The binder covers a helix near the N-terminus of the target, together with the segment leading into it and a nearby loop. The target is a polymerase beta nucleotidyltransferase domain-containing protein from a candidate division KSB1 bacterium, and this surface mixes hydrophobic side chains with several arginines.

Target sequence: MARDISSYVEGWRQKILRERRANEERRQQALADARNIARFLAENHGVKKVLGIGSAFQENRFGPHSDIDLVAEGLPQAGYFALLAEISVLTKFKVDLIPFESATALLKQRVAEEGVQLWP

Starting minibinder, 68 residues: MKLTKEEAEAKLEKIFKEAAEEGYFTLEEAKAFAKGILEALLEMNPDGVDEDELEKYAKELIEDMKNQ

The two are predicted to dock like this:
């Protein structure tokens, strides 16, 4: 088969750049959704602080199936699944919501090192 | 994990050389593939190359060549 290797490689370069741009657009939407969720939690459920961790908050780590990972201080002690359902309506992305008060020491350390404050 | 340019280059060269040795393409093609993917990954990443992304694209290219 006579194939121009330079053209084939250029095709791959363009594919990589297109997918990176699409992933970054999705990441920016995930960031916007995360800020909206944090505001919702604070205004409607008295949440004191919200931080984001994981790939949505890291350049070039957000993929097609990446989640929004949130750690919140001051979540209500009851009704967690109903709350998760409420915030999941605010975004097309899967949302993990972790109470800071019940987080392991390892997770608290991860939040301190890489957490992005979303609220206040 | 984030790789330096040199680490990413070495890893891509190893991956494509091994695929060339298995008969999926020539060594000349392997060199071109490694260079092209490395350049694309570095274009918008001045700090280095994500290892998982590197492996993903190298694997996809090799699978594409297997289906030629």
């Amino acid at each position: 088969m006579a194939r121009d290797i330079s053209s084939y490689v250029e095709g791959w370069r363009q594919k990589i750049l297109r997918e990176r741009r699409a992933n970054e657009e999705r990441r920016q939407q995930a960031l916007a959704d995360a800020r909206n969720i944090a505001r919702f939690l604070a205004e409607n459920h008295g949440v004191k602080k919200v931080l984001g961790i994981g790939s949505a908050f890291q350049e070039n780590r957000f993929g097609p199936h990446s989640d929004i990972d949130l750690v919140a201080e001051g979540l209500p002690q009851a009704g967690y699944f109903a709350l998760l359902a409420e915030i999941s309506v605010l975004t097309k992305f899967k949302v993990d919501l972790i109470p800071f008060e019940s987080a392991t020491a390892l997770l608290k350390q991860r939040v301190a090192e890489e957490g992005v404050q979303l609220w206040p | 994990m984030k790789l330096t340019k040199e680490e990413a280059e070495a890893k891509l060269e190893k991956i494509f050389k091994e695929a060339a040795e298995e008969g999926y393409f020539t060594l000349e093609e392997a060199k071109a593939f490694a260079k092209g993917i490395l350049e694309a990954l570095l274009e918008m990443n001045p700090d280095g190359v994500d290892e998982d992304e590197l492996e993903k694209y190298a694997k996809e290219l090799i699978e594409d060549m297997k289906n030629q």

All structures and binding effects described here were computed, not measured. Initially, binder helix 2 lay along target Ile5, Val9, Arg13 and Leu17, helix 3 faced target Trp12 and Glu19, and both reached Tyr8, Ile16 and Arg20. The connecting loop met target Asn60 and Arg61. Each round mutated the current lead, meaning the best design so far.

## Round 1

In G36Y+E43Y+M65I, the binder gave up Gly36, which grazed target Val9; Glu43, which paired with target Arg13 and touched Leu17; and Met65, which rested on target Arg3 and Tyr8. The predicted effect was strongly negative. No reliable pose emerged, leaving the cause unresolved.

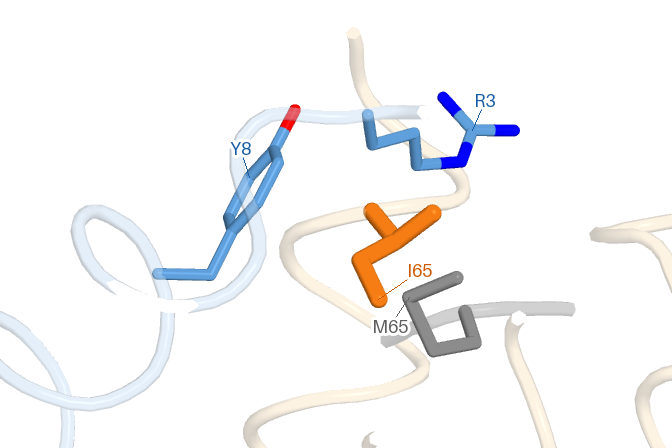
M65I beside target Arg3 and Tyr8, with the old side chain gray, the new one orange and target residues blue. The close-ups each come from a single predicted structure, whose polar contacts are dashed; only those that persist from model to model count as bonds in the text.

## Round 2

M1D+F33Y+E53D altered binder Met1, near target Arg61; Phe33, against target Tyr8 and Val9; and Glu53, salt-bridged to target Arg20. Predicted binding was essentially unchanged, and the mutations were not kept. Binder Tyr33 preserved the packing, suggesting that either ring fits, while the shorter Asp53 lost the salt bridge.

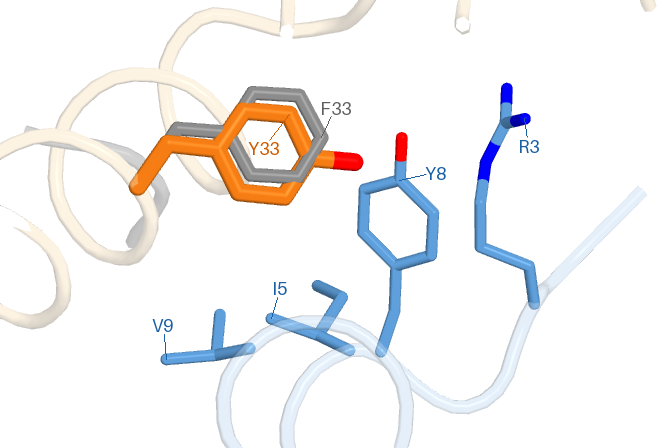
F33Y with target Arg3, Ile5, Tyr8 and Val9.

## Round 3

Before A40E+E60H+D64V, binder Ala40 sat against target Arg13 and Ile16, Glu60 paired with target Lys15, and Asp64 hydrogen-bonded to target Tyr8. Both acids also touched target Trp12. The set was predicted to diminish binding greatly. The variant could not be placed confidently; crowding at position 40 and lost polar contacts are possible causes.

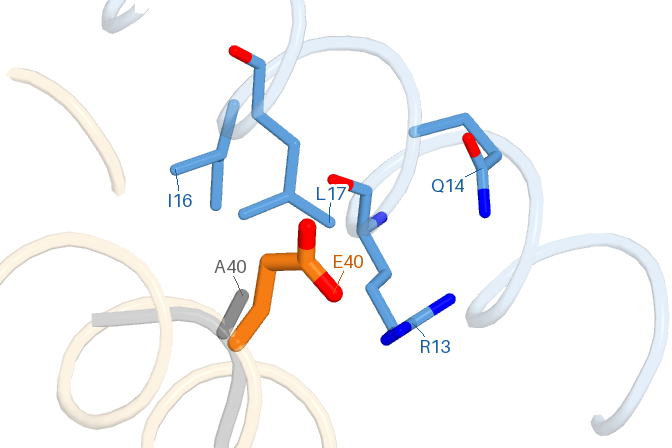
A40E laid onto the earlier pose, near target Arg13, Ile16 and Leu17.

## Round 4

A40T+M44F+E53K replaced the binder's alanine against target Arg13 and Ile16, a methionine skimming Leu17 and Arg20, and the glutamate paired with Arg20. The modelled interface deteriorated. Binder Thr40 added target Trp12, Phe44 met target Ile16 and Arg20, and Lys53 bonded to the target's Asn60 backbone. However, binder Ile37, Leu41 and Asn45 lost contacts, perhaps because the added bulk disturbed the fit.

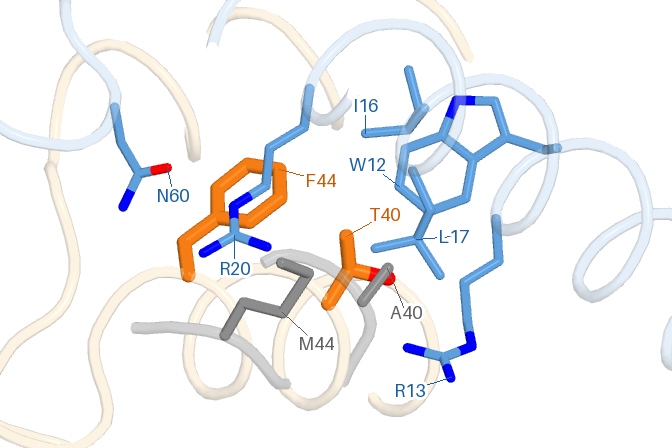
A40T and M44F among target Trp12, Arg13, Ile16, Arg20 and Asn60.

## Round 5

A32S+E43M+M65R changed binder Ala32, marginally touching target Ile5 and Val9, along with Glu43, the partner of target Arg13, and Met65, on target Arg3 and Tyr8. The predicted effect was negative. Binder Ser32 gained nothing, Met43 kept only target Leu17, and Arg65 only target Tyr8. Removing an acid and adding a base probably suited this arginine-rich surface poorly.

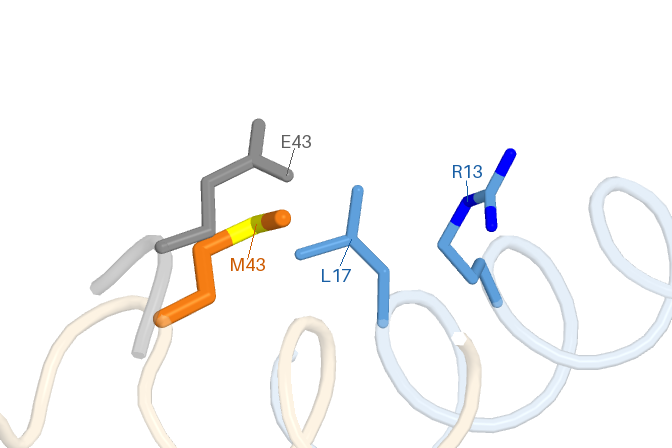
E43M next to target Arg13 and Leu17.

## Round 6

E43W+M44W+Y57F mutated binder Glu43 and Met44, both near target Leu17, and Tyr57, which lay on target Ile16 and hydrogen-bonded to Glu19. Binding was predicted to diminish sharply. Without a dependable pose, the effects of two bulky indoles, a lost charge and a missing hydroxyl could not be separated.

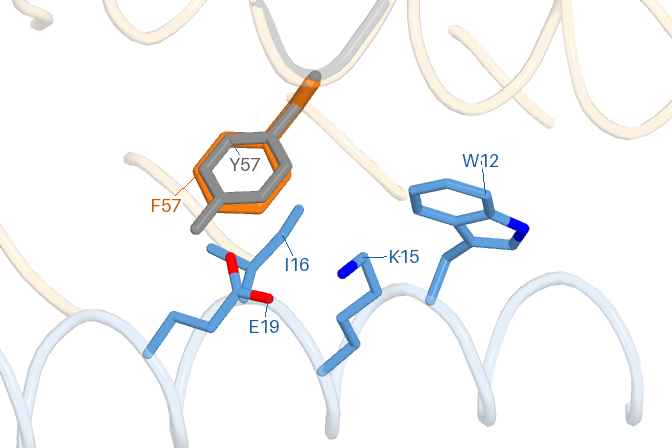
Y57F superimposed on the earlier pose, with target Trp12, Lys15, Ile16 and Glu19.

## Round 7

G36A+D52W+L61V involved binder Gly36 and Asp52, which only brushed target Val9 and Arg61 respectively, and Leu61, which contacted target Tyr8 and Trp12. The modelled interface improved, and this variant became the current lead.

Binder Ala36 now packed against target Arg13 and Trp52 against target Arg61, while Val61 retained target Trp12. Some neighbouring contacts formed and others broke, including the salt bridge to target Lys15. Alanine favors a helix more than glycine does, and an indole offers arginine a broad face, so either may have helped.

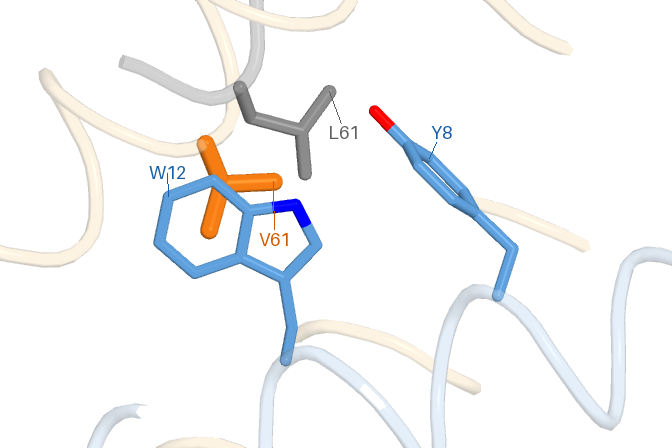
L61V beside target Tyr8 and Trp12.

## Round 8

A32R+E39D+E53L replaced binder Ala32, now against target Val9; Glu39, barely reaching target Arg13; and Glu53, which paired with target Arg20 and touched Asn60. The combination was predicted to boost binding, and all three mutations were carried into the current lead.

Binder Arg32 hydrogen-bonded to target Ser6 while still covering Val9, and Asp39 remained peripheral. Binder Leu53 lay against target Arg20 and Asn60, suggesting that nonpolar packing could stand in for the salt bridge there. Binder Met44 also settled onto target Leu17.

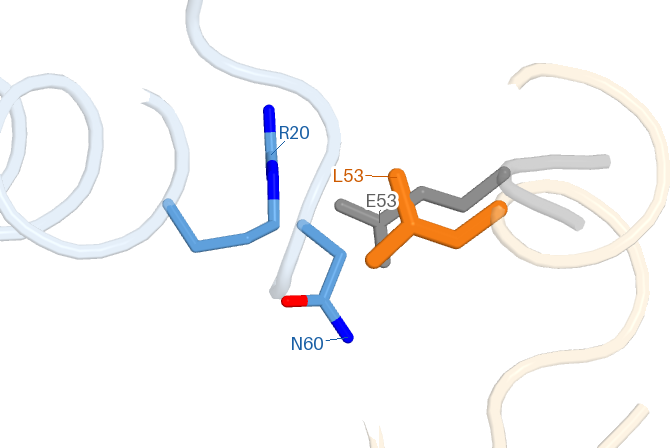
E53L with target Arg20 and Asn60.

## Round 9

A36Q+D50E+Y57K altered binder Ala36, on target Arg13; Asp50, bonded to target Asn60 and Arg61; and Tyr57, which covered target Ile16 and now hydrogen-bonded to both Glu19 and Arg20. A large negative effect was predicted. No trustworthy pose was found, though exchanging a ring for a positive charge near target Arg20 plausibly contributed.

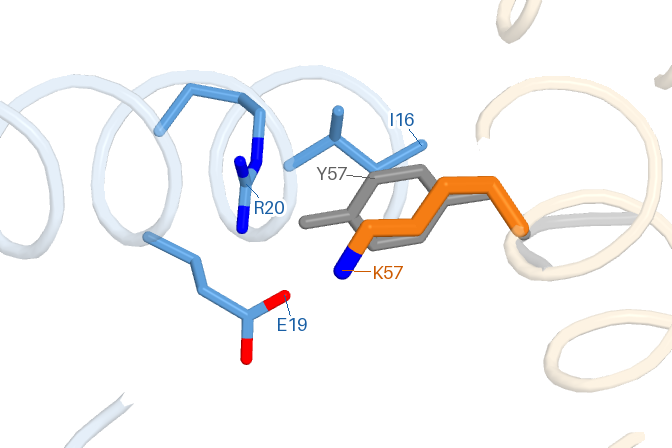
Y57K overlaid on the earlier pose, with target Ile16, Glu19 and Arg20.

## Round 10

A36F+A40L+Y57W enlarged binder Ala36, facing target Arg13; Ala40, facing target Ile16 and Leu17; and Tyr57, bonded to target Glu19 and Arg20. The modelled interface deteriorated severely. All three new side chains touched target Ile16, and Phe36 also spanned target Val9, Trp12 and Arg13. Yet the tyrosine's hydrogen bonds vanished and binder Arg32 and Glu43 lost contacts, as though the bulk held the helices apart.

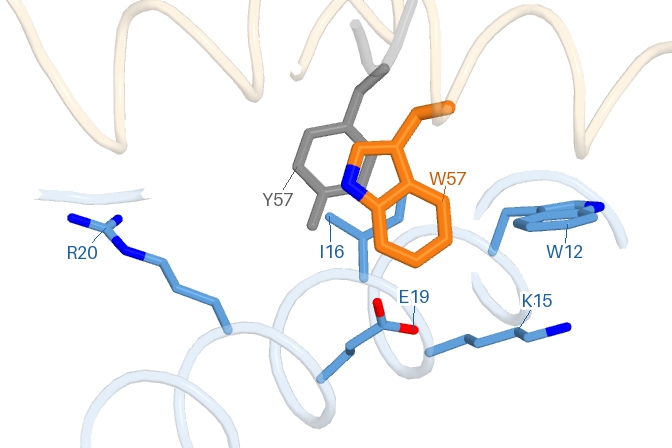
Y57W among target Trp12, Ile16, Glu19 and Arg20.

## Round 11

Before F33V+D50Y+E60V, binder Phe33 covered target Ile5, Tyr8 and Val9, Asp50 bonded to target Asn60 and Arg61, and Glu60 rested on target Trp12 near Glu19. These mutations were predicted to diminish binding. Binder Val33 reached only target Tyr8, Tyr50 traded polar bonds for packing on target Glu59 and Asn60, and Val60 kept target Trp12. The losses apparently outweighed any relief of repulsion from target Glu19.

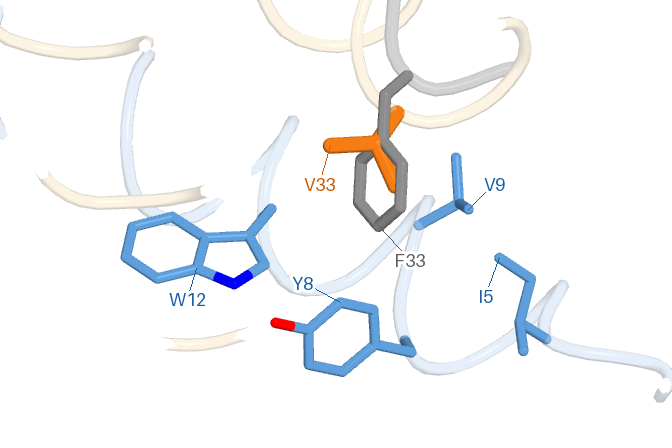
F33V with target Ile5, Tyr8, Val9 and Trp12.

## Round 12

A36L+A40N+E43Y replaced the binder's two alanines over target Arg13, Ile16 and Leu17, plus Glu43, now bridging target Arg13 and Arg21. The effect on predicted binding was heavily negative. The binder shifted, with Leu36 and Asn40 meeting target Trp12 and Tyr43 scarcely reaching target Arg20. Crowding and the lost salt bridges probably both mattered.

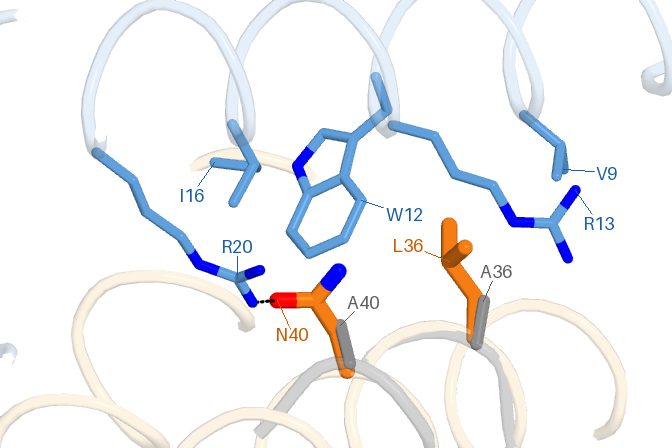
A40N and A36L near target Val9, Trp12, Arg13 and Ile16, with the old binder laid onto the new pose.

## Round 13

A36L+L53E+K56S changed binder Ala36, against target Arg13; Leu53, against target Arg20 and Asn60; and Lys56, paired with target Glu19. The modelled interface deteriorated greatly. Binder Glu53 regained its salt bridge to target Arg20, but Ser56 made no lasting contact. Binder Leu36 spread onto target Val9 and Trp12, possibly displacing binder Arg32, which lost its Ser6 hydrogen bond and Val9 packing.

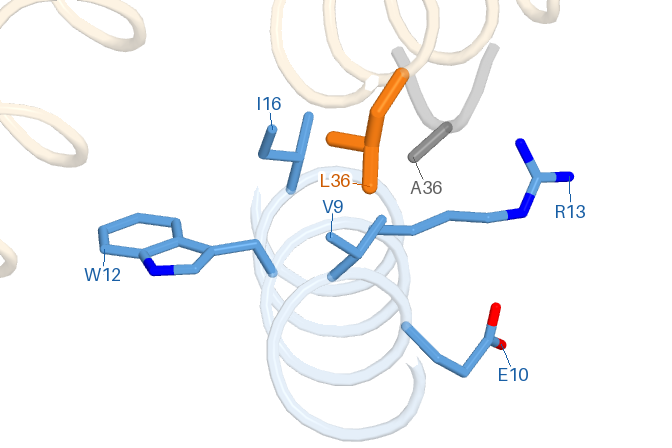
A36L amid target Val9, Trp12, Arg13 and Ile16.

## Round 14

E29R+R32N+V61W mutated binder Glu29, which paired with target Arg3 and touched Ile5; Arg32, on target Ser6 and Val9; and Val61, on target Trp12. Binding was predicted to diminish steeply. Binder Trp61 added a hydrogen bond to target Tyr8, but Arg29 and Asn32 hardly engaged. Charge reversal and shorter reach likely loosened this end of the interface.

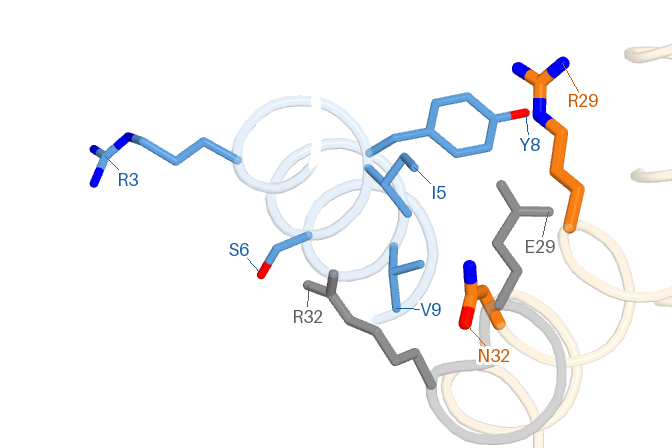
R32N and E29R with target Arg3, Ile5, Ser6, Tyr8 and Val9.

## Round 15

E29R+R32K+A40G again changed the binder's partners for target Arg3 and Ser6, and removed the methyl group facing target Ile16 and Leu17. The predicted effect was negative. Binder Arg29 kept only target Ile5, Lys32 kept only target Val9, and Gly40 made a backbone hydrogen bond to target Arg20. New contacts nearby seemingly failed to offset the lost side-chain interactions.

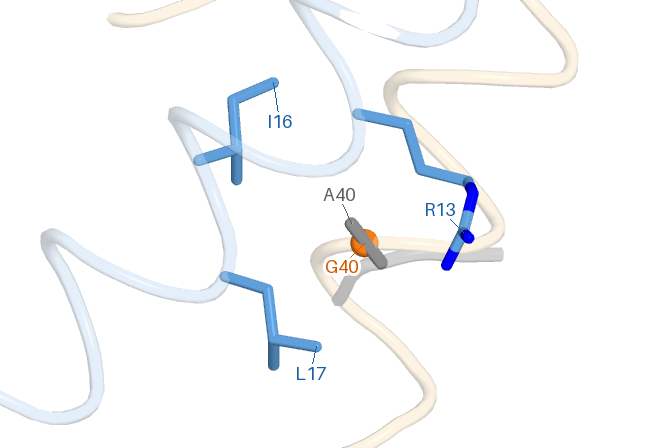
A40G opposite target Arg13, Ile16 and Leu17.

## Round 16

R32L+F33E+A40Y replaced binder Arg32, bonded to target Ser6; Phe33, over target Ile5, Tyr8 and Val9; and Ala40, against target Ile16 and Leu17. The set was predicted to diminish binding drastically. The pose was uncertain, but a charge on a hydrophobic patch and a ring in a tight space are plausible liabilities.

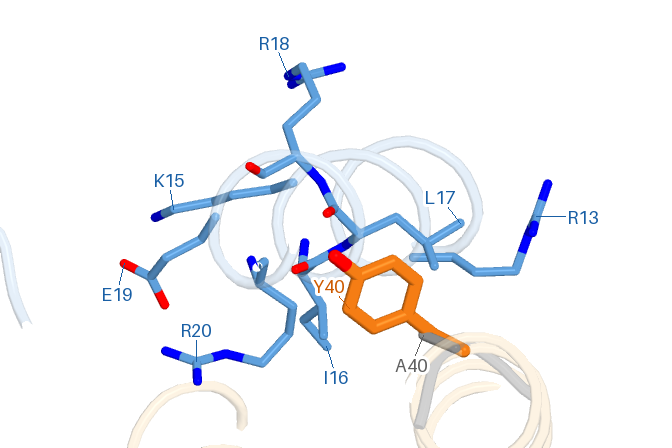
A40Y placed on the earlier pose, near target Arg13, Ile16, Leu17 and Arg20.

## Final design and predicted preferences

The best design came from round 8. It carried A32R+G36A+E39D+D52W+E53L+L61V, and its confidently modelled interface was greatly improved over the start.

Final sequence: MKLTKEEAEAKLEKIFKEAAEEGYFTLEEAKRFAKAILDALLEMNPDGVDEWLLEKYAKEVIEDMKNQ

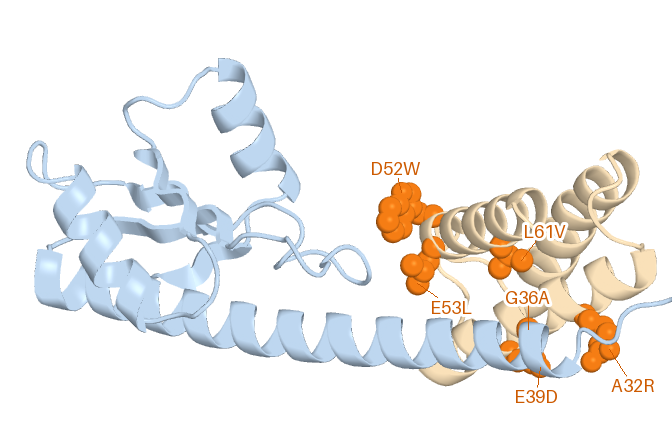
The final complex, with the target pale blue, the binder pale orange and side chains that differ from the start as orange spheres.

Because no mutation was tested alone, preferences at single positions are inferences. On binder helix 2, the predictions favor alanine at 36 and 40, close against target Arg13, Ile16 and Leu17, and an aromatic ring at 33 over target Ile5, Tyr8 and Val9. Around these, they favor arginine at 32 for target Ser6, and acids at 29, 43 and 50 for target Arg3, the Arg13 and Arg21 pair, and Arg61 respectively.

On binder helix 3, they favor Tyr57, which combines packing with hydrogen bonds to target Glu19 and Arg20. The best model supported it with Trp52 on target Arg61, Leu53 on target Arg20, Lys56 paired with target Glu19, and Glu60, Val61, Asp64 and Met65 around target Tyr8 and Trp12. The predictions disfavor anything larger than alanine at binder positions 36 and 40, even when it adds contacts, as well as replacing Tyr57, losing the ring at 33, or removing the acids at 29, 43 and 50.